Mutating a minibinder against a UspA domain

Target, a UspA domain-containing protein from Chloroflexota: MLFDKILVILGDSSHDDVLAEEMGDLVRSSRGSLIAIRPKIISRNFPEDASINDLNIQADEQLRNFAKNSKLKEGRRLKLENPQSRDLNSVISSFLIQESPDLLVIPFELIFNKRNQKVLLSQNRIEDILLGNRCSLLIWKHQKNI

Starting minibinder: MKIKEIKFPFDDDKDDGLYLVINDNGTLQFVFPGVDAEDFKYFIKLIEEADGDPEKFLKLLEEQ

Here is the predicted structure of the unmutated complex.
């Protein structure tokens, strides 16, 4: 499995520690690079450039913990981004264009979490964004128990 | 470390379709090497119906 540039989307998952470790191993074995993004999704009630302190702190802490657990040094091998937007799909689209990764990694709950619908990634939008694209898709799930 | 890796469809020598990877630490990966509209829609519906459970996903595939 050979991936030069991996884009990982972080959600509200409590299992980011495991994901980070696995992505670090994947990057090291592939000798590639990783871009981890933790989108800050804001309500339409705020200006798009609003600074929301609690959201900024949460996103920064989550990315810092991800970098620590990945055991990758921030720089050429690891980039961390916390873009702000009203739409998760737009963030992913922009980073696919900007970075041209060959693998997109999305946690299962961002696509299939029907019980918490605050921030869900549209299956149709993923299809449209990736259709005919050379970018592979990895849906990641932590299955803790039996 | 991978315990199991299964490609669908089994007899296709192309790098499309779906791979299911099961690791010894209990994590799962559903990997689409390329996103083809027909294959993606088909597998996504089964993954959703199985709620990502690998045994239920494999059972649903057998019923097709």
């Amino acid at each position: 499995m050979l991936f030069d540039k991996i884009l990982v989307i972080l959600g509200d998952s409590s299992h980011d520690d495991v994901l980070a470790e696995e992505m670090g191993d994947l990057v090291r074995s592939s000798r590639g690079s990783l871009i981890a993004i933790r989108p800050k999704i804001i309500s339409r009630n705020f200006p798009e450039d609003a600074s929301i302190n609690d959201l900024n702190i949460q996103a920064d802490e989550q990315l810092r913990n991800f970098a620590k657990n990945s055991k990758l040094k921030e720089g050429r091998r690891l980039k961390l981004e916390n873009p702000q937007s009203r739409d998760l799909n737009s963030v992913i689209s922009s980073f696919l264009i900007q970075e041209s990764p060959d693998l997109l990694v999305i946690p299962f709950e961002l696509i299939f979490n029907k019980r918490n619908q605050k921030v869900l990634l549209s299956q149709n939008r993923i299809e449209d964004i990736l259709l005919g694209n050379r970018c592979s898709l990895l849906i990641w799930k932590h299955q803790k128990n039996i | 470390m991978k315990i199991k890796e299964i490609k669908f469809p089994f007899d296709d020598d192309k790098d499309d379709g779906l791979y299911l990877v099961i690791n010894d630490n209990g994590t799962l990966q559903f990997v689409f090497p390329g996103v083809d509209a027909e294959d993606f829609k088909y597998f996504i519906k089964l993954i959703e119906e199985a709620d990502g459970d690998p045994e239920k996903f494999l059972k649903l595939l057998e019923e097709q």

The binder's third strand pairs with the target strand running from S136 to H142, beside target E22. The binder's helix lies against target F112, Q123 and E127. All structures and binding effects here come from computation, not measurement. Each mutant is compared with the parent, the best design so far. Mutations are always in the binder.

1. Problem: Q29 rests on target L138, P33's backbone hydrogen-bonds to target S136, and I44 contacts target F112 and Q123. Is Q29W/P33Q/I44M predicted to be a weaker binder? Solution: No, a stronger one, and it becomes the parent. W29 keeps target L138, adds E22 and M23, and hydrogen-bonds to E22. M44 extends to target I139, while Q33 loses the S136 bond. The larger ring and flexible methionine probably bury more surface, but neither is tested alone.

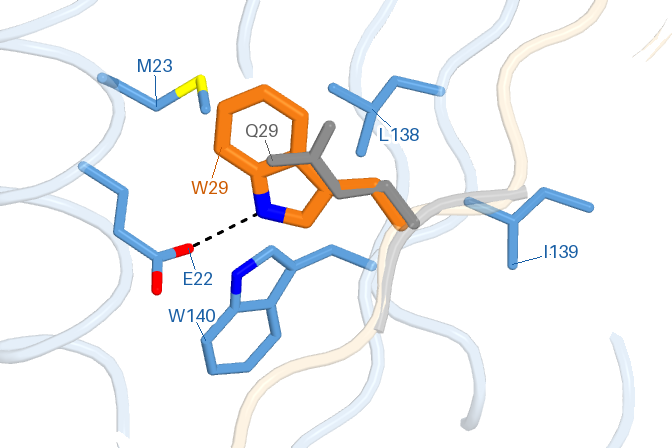
Q29W near target E22, M23 and L138, with the old side chain gray, the new one orange and target residues blue. These views use one predicted model apiece and draw its polar contacts as dashes; the discussion ignores those that don't recur across predictions.

2. Problem: V31 touches target M1 and L138, F32 target L137 and I139, and I47 target F108 and F112. Does V31W/F32D/I47A improve predicted binding? Solution: No, it is far worse. W31 takes over F32's backbone bond to target L137, suggesting that the strand slips. D32 hydrogen-bonds to target S136, and A47 only grazes F108. The shift and the lost hydrophobic cover may both contribute.

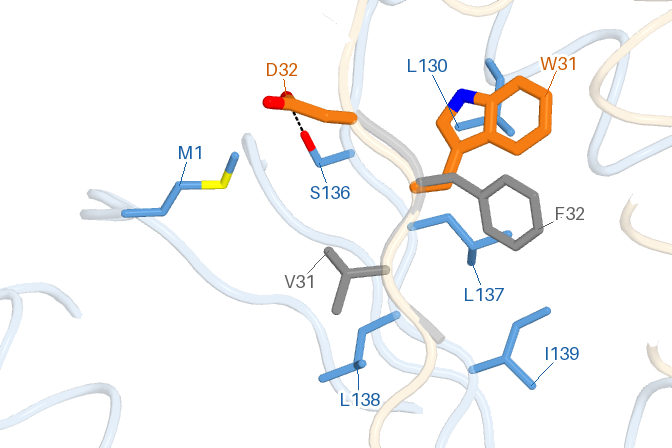
V31W and F32D near target M1, S136, L137 and L138.

3. Problem: T27 hydrogen-bonds to target E22, L28 pairs with the target K141 backbone, and I47 covers target F108 and F112. Would predictions favor T27D/L28P/I47V over the parent? Solution: Neither is favored, so the parent stays. Proline, lacking an amide hydrogen, loses the K141 pairing, and V47 keeps only F108. D27 sits near the like charge of E22, but its new hydrogen bonds to target H142 and Q143 may compensate.

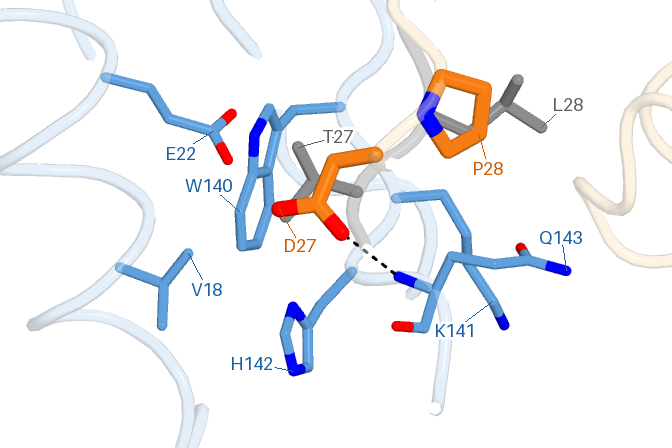
T27D and L28P near target E22, K141, H142 and Q143.

4. Problem: F32 lies against target L137 and I139. Would F32Y loosen the modelled grip? Solution: No, it stays about the same. Y32 keeps the backbone bond to L137 and leans on target L131 instead, apparently exchanging one hydrophobic contact for another.

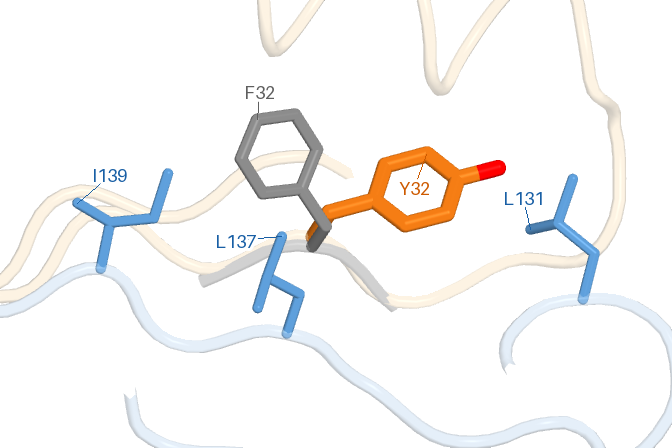
F32Y near target L131, L137 and I139.

5. Problem: K41 contacts target E127, while loop residues D51 and G52 brush target F108 and K141. Does K41T/D51A/G52A lose predicted affinity? Solution: Yes, affinity falls. A51 settles on F108, but T41 hardly reaches E127 and A52 has no lasting contact. Removing a positive charge beside E127 could be costly, as could replacing a flexible loop glycine.

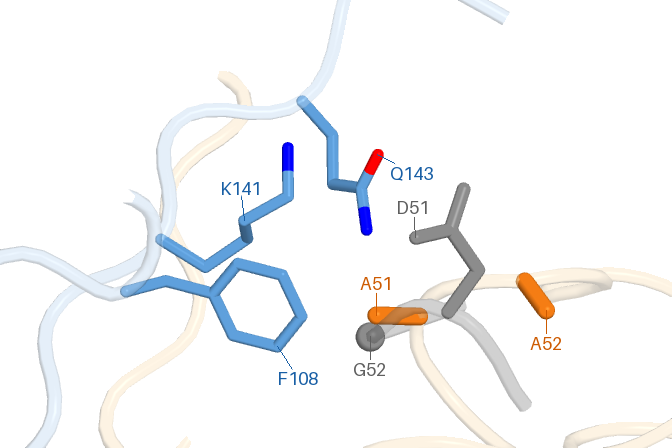
D51A and G52A near target F108, K141 and Q143.

6. Problem: Y19 touches target M1, I22 has no regular contact, and A37 meets target E127. Is Y19R/I22V/A37V expected to bind more weakly? Solution: No, about equally. R19 still touches M1, V22 skims target I146, and V37 shifts to target L131. These exchanges seem to add little new interface.

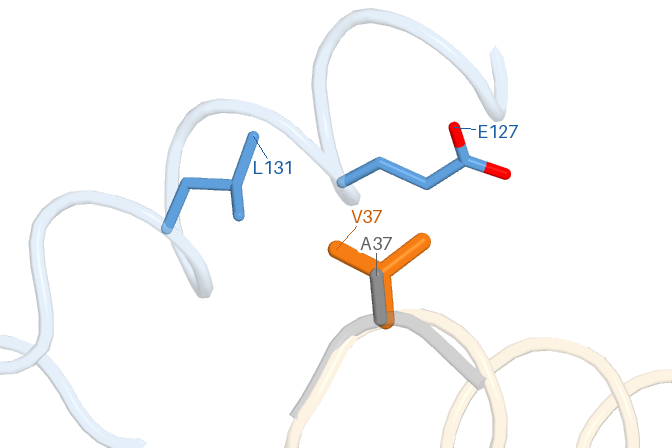
A37V near target E127 and L131.

7. Problem: K41 lies against target E127. Does K41R raise computed binding? Solution: No, it is essentially unchanged. R41 forms a salt bridge with E127, but lysine can do so too, so the two long, positive side chains probably serve alike.

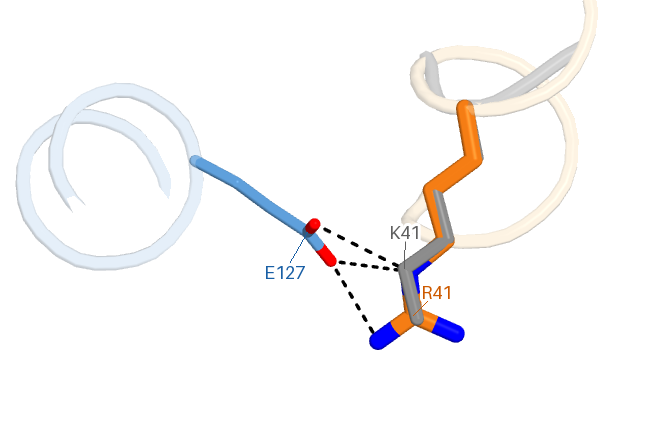
K41R beside target E127.

8. Problem: The binder's M1 makes no consistent target contact. Would M1Q be preferred to the parent? Solution: Yes, it is predicted to bind better and becomes the new parent. Q1 hydrogen-bonds to target D25. Glutamine's amide can donate to a carboxylate where methionine's side chain cannot, which likely explains the gain.

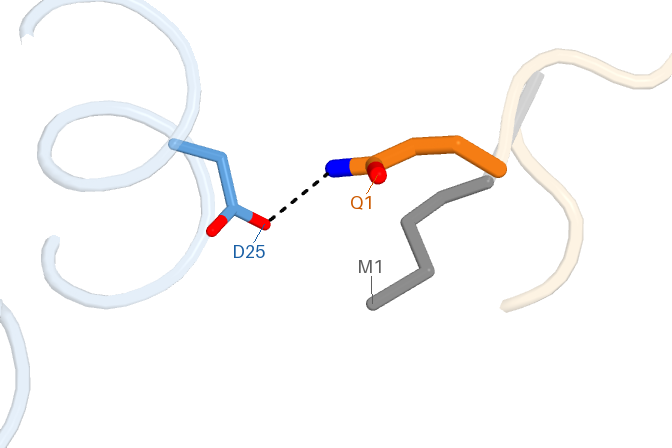
M1Q beside target D25.

9. Problem: F32 covers target L137 and I139, V35 grazes target L131, and I47 meets target F108 and F112. Would F32H/V35F/I47Q lose grip in the model? Solution: Yes, it loosens. F35 gains packing against target E127 and L131, but H32 loses I139 and Q47 loses F108. Two more polar residues on hydrophobic surface plausibly outweigh the added ring.

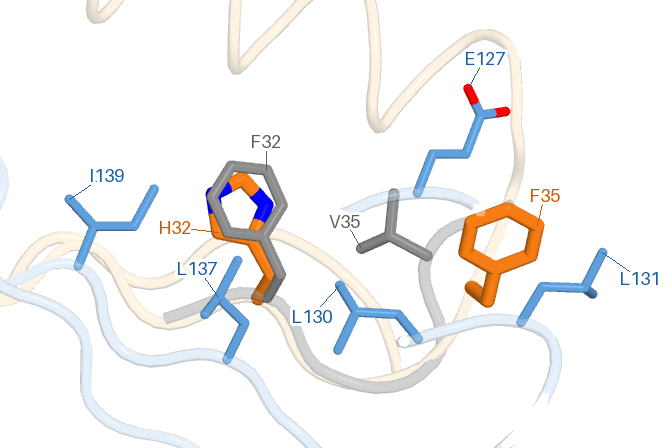
F32H and V35F near target E127, L131, L137 and I139.

10. Problem: F30 pairs with the backbone of target I139. Does F30Y cost predicted affinity? Solution: No, affinity is preserved. Y30 makes the same backbone bond, which probably leaves the added hydroxyl little to do.

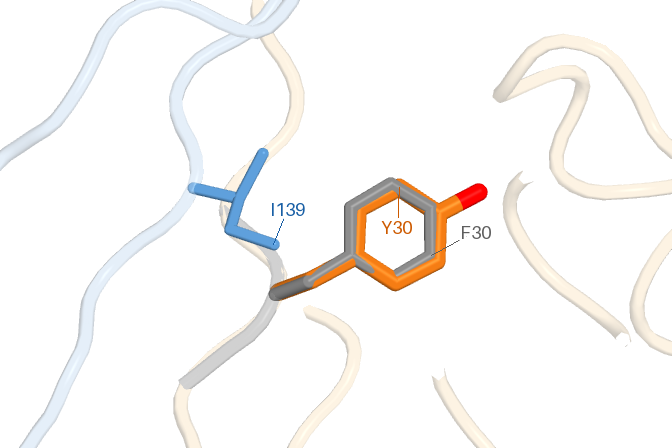
F30Y beside target I139.

11. Problem: E5 brushes target M1, V31 contacts target M1 and L138, and V35 skims target L131. Does E5D/V31F/V35R make a weaker binder? Solution: Yes, it is predicted to be weaker. D5 drifts out of contact, F31 adds target F3 and L103, and binder F32 leaves L137 and I139 for L131. R35 approaches target R134, so repulsion is possible, although crowding by F31 could also matter.

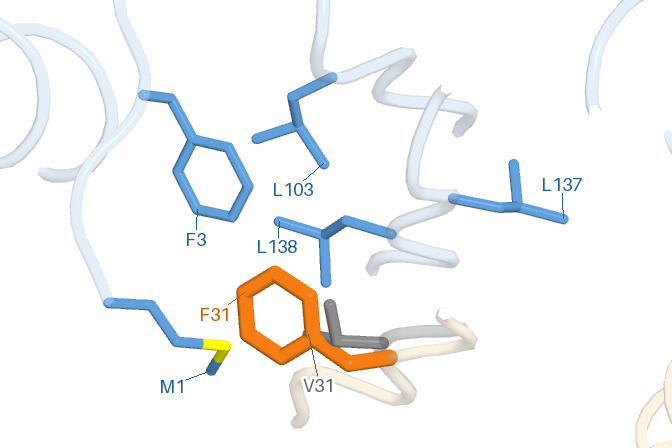
V31F near target M1, F3, L103 and L138.

12. Problem: L28 pairs with target K141, V35 lightly touches target L131, and I47 rests on target F108 and F112. Does L28V/V35K/I47V strengthen predicted binding? Solution: No, it stays about level. V28 retains the pairing, and V47 keeps both phenylalanines and adds target I139, so valine seems sufficient at both sites. K35 lies against target R134 without evident penalty, which cautions against blaming charge alone for the previous result.

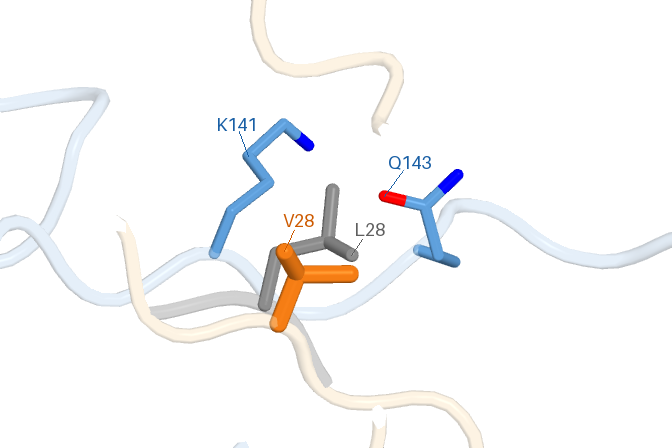
L28V near target K141 and Q143.

13. Problem: Y19 contacts target M1, F32 covers target L137 and I139, and Q33 grazes target M1, F3 and S136. Would Y19F/F32S/Q33S be favored over the parent? Solution: No, the parent is predicted to bind better. S33 hydrogen-bonds to S136, but F19 scarcely touches M1 and S32 keeps only its backbone bond. Losing the ring at 32 is a likely cause, though it is not isolated.

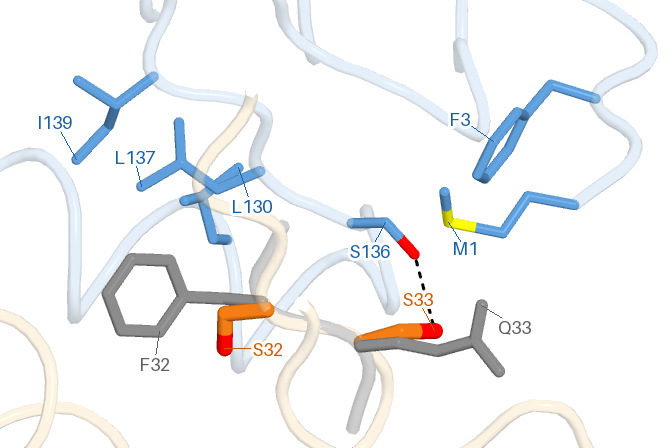
F32S and Q33S near target S136, L137 and I139.

14. Problem: E48 rests on target F112. Would E48F loosen the computed grip? Solution: No, it holds about steady. F48 also rests on F112, while binder A37 and F40 lose contacts around target E127. Any benefit from pairing the rings may be offset there.

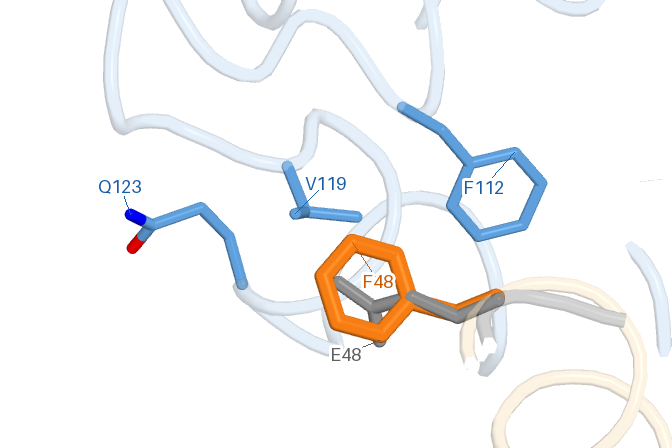
E48F near target F112, V119 and Q123.

15. Problem: Q1 hydrogen-bonds to target D25, E5 brushes target M1, and T27 hydrogen-bonds to target E22. Does Q1M/E5Q/T27I lose predicted affinity? Solution: Yes, by a wide margin. Q5 changes little, but reverting position 1 removes the D25 bond. I27 reaches target V18 yet cannot hydrogen-bond to E22, and binder N25 loses its E22 bond too. Leaving these acidic residues with fewer partners probably drives the loss.

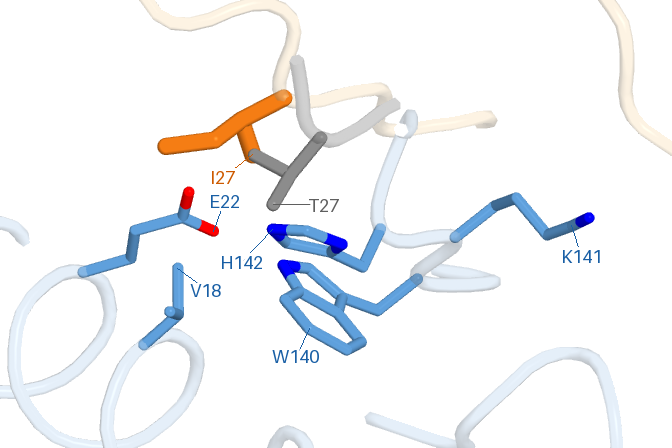
T27I near target V18, E22 and W140.

16. Problem: G26 skims target K141, Q143 and I146; W29 engages target E22, M23 and L138; and Q33 grazes target M1, F3 and S136. Is G26Y/W29L/Q33F a weaker binder in the predictions? Solution: Yes, much weaker. Y26 gains a backbone bond to Q143, and F33 rests on M1. L29 contacts target L138 and W140 but gives up E22 and M23. Losing tryptophan's reach and hydrogen bond may explain this, though replacing the glycine could also strain the strand.

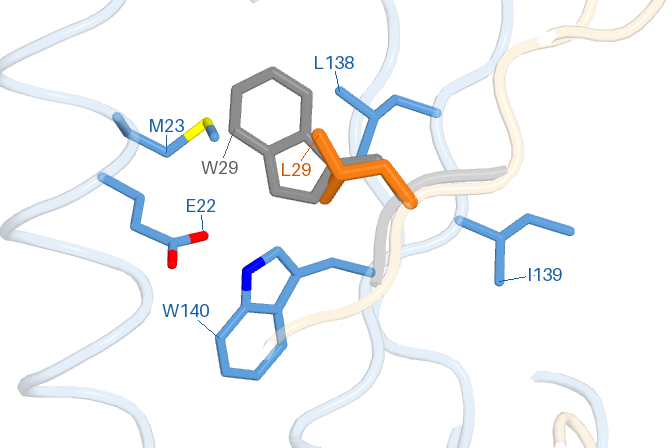
W29L near target E22, M23, L138 and W140.

The best design overall is mutant 8, which carries M1Q, Q29W, P33Q and I44M and is predicted to bind better than the starting design: QKIKEIKFPFDDDKDDGLYLVINDNGTLWFVFQGVDAEDFKYFMKLIEEADGDPEKFLKLLEEQ

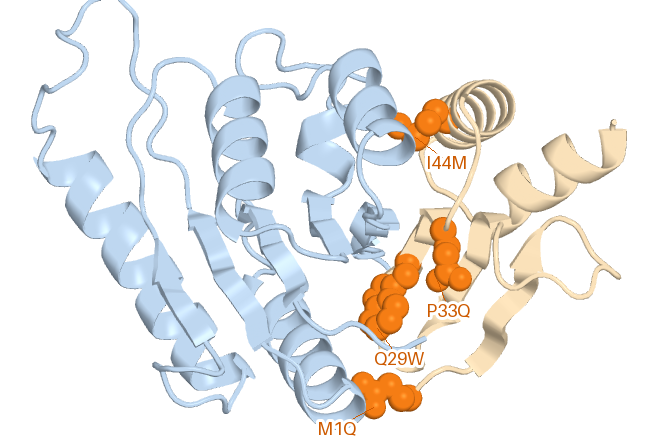
The final complex, with the target pale blue, the binder pale orange and side chains that differ from the start as orange spheres.

The predictions favor a binder whose residues 28, 30 and 32 pair with the backbone of target K141, I139 and L137. On the target's acidic side, they favor hydrogen-bond donors: binder Q1 for D25, and binder N25, T27 and W29 for E22, with W29 also covering target M23 and L138. Only the gain from Q1 is isolated by a single mutation.

The hydrophobic face appears to suit phenylalanine or tyrosine at binder position 32, F40 against target I126 and L130, methionine at 44, and isoleucine or valine at 47, near target F108 and F112. Lysine or arginine at 41 complements target E127.

The changes to avoid are inferred from combined mutations: small or strongly polar residues at 32, alanine or glutamine at 47, bulky rings at 31, threonine at 41, and nonpolar replacements at 27 or 29 that give up hydrogen bonds to target E22.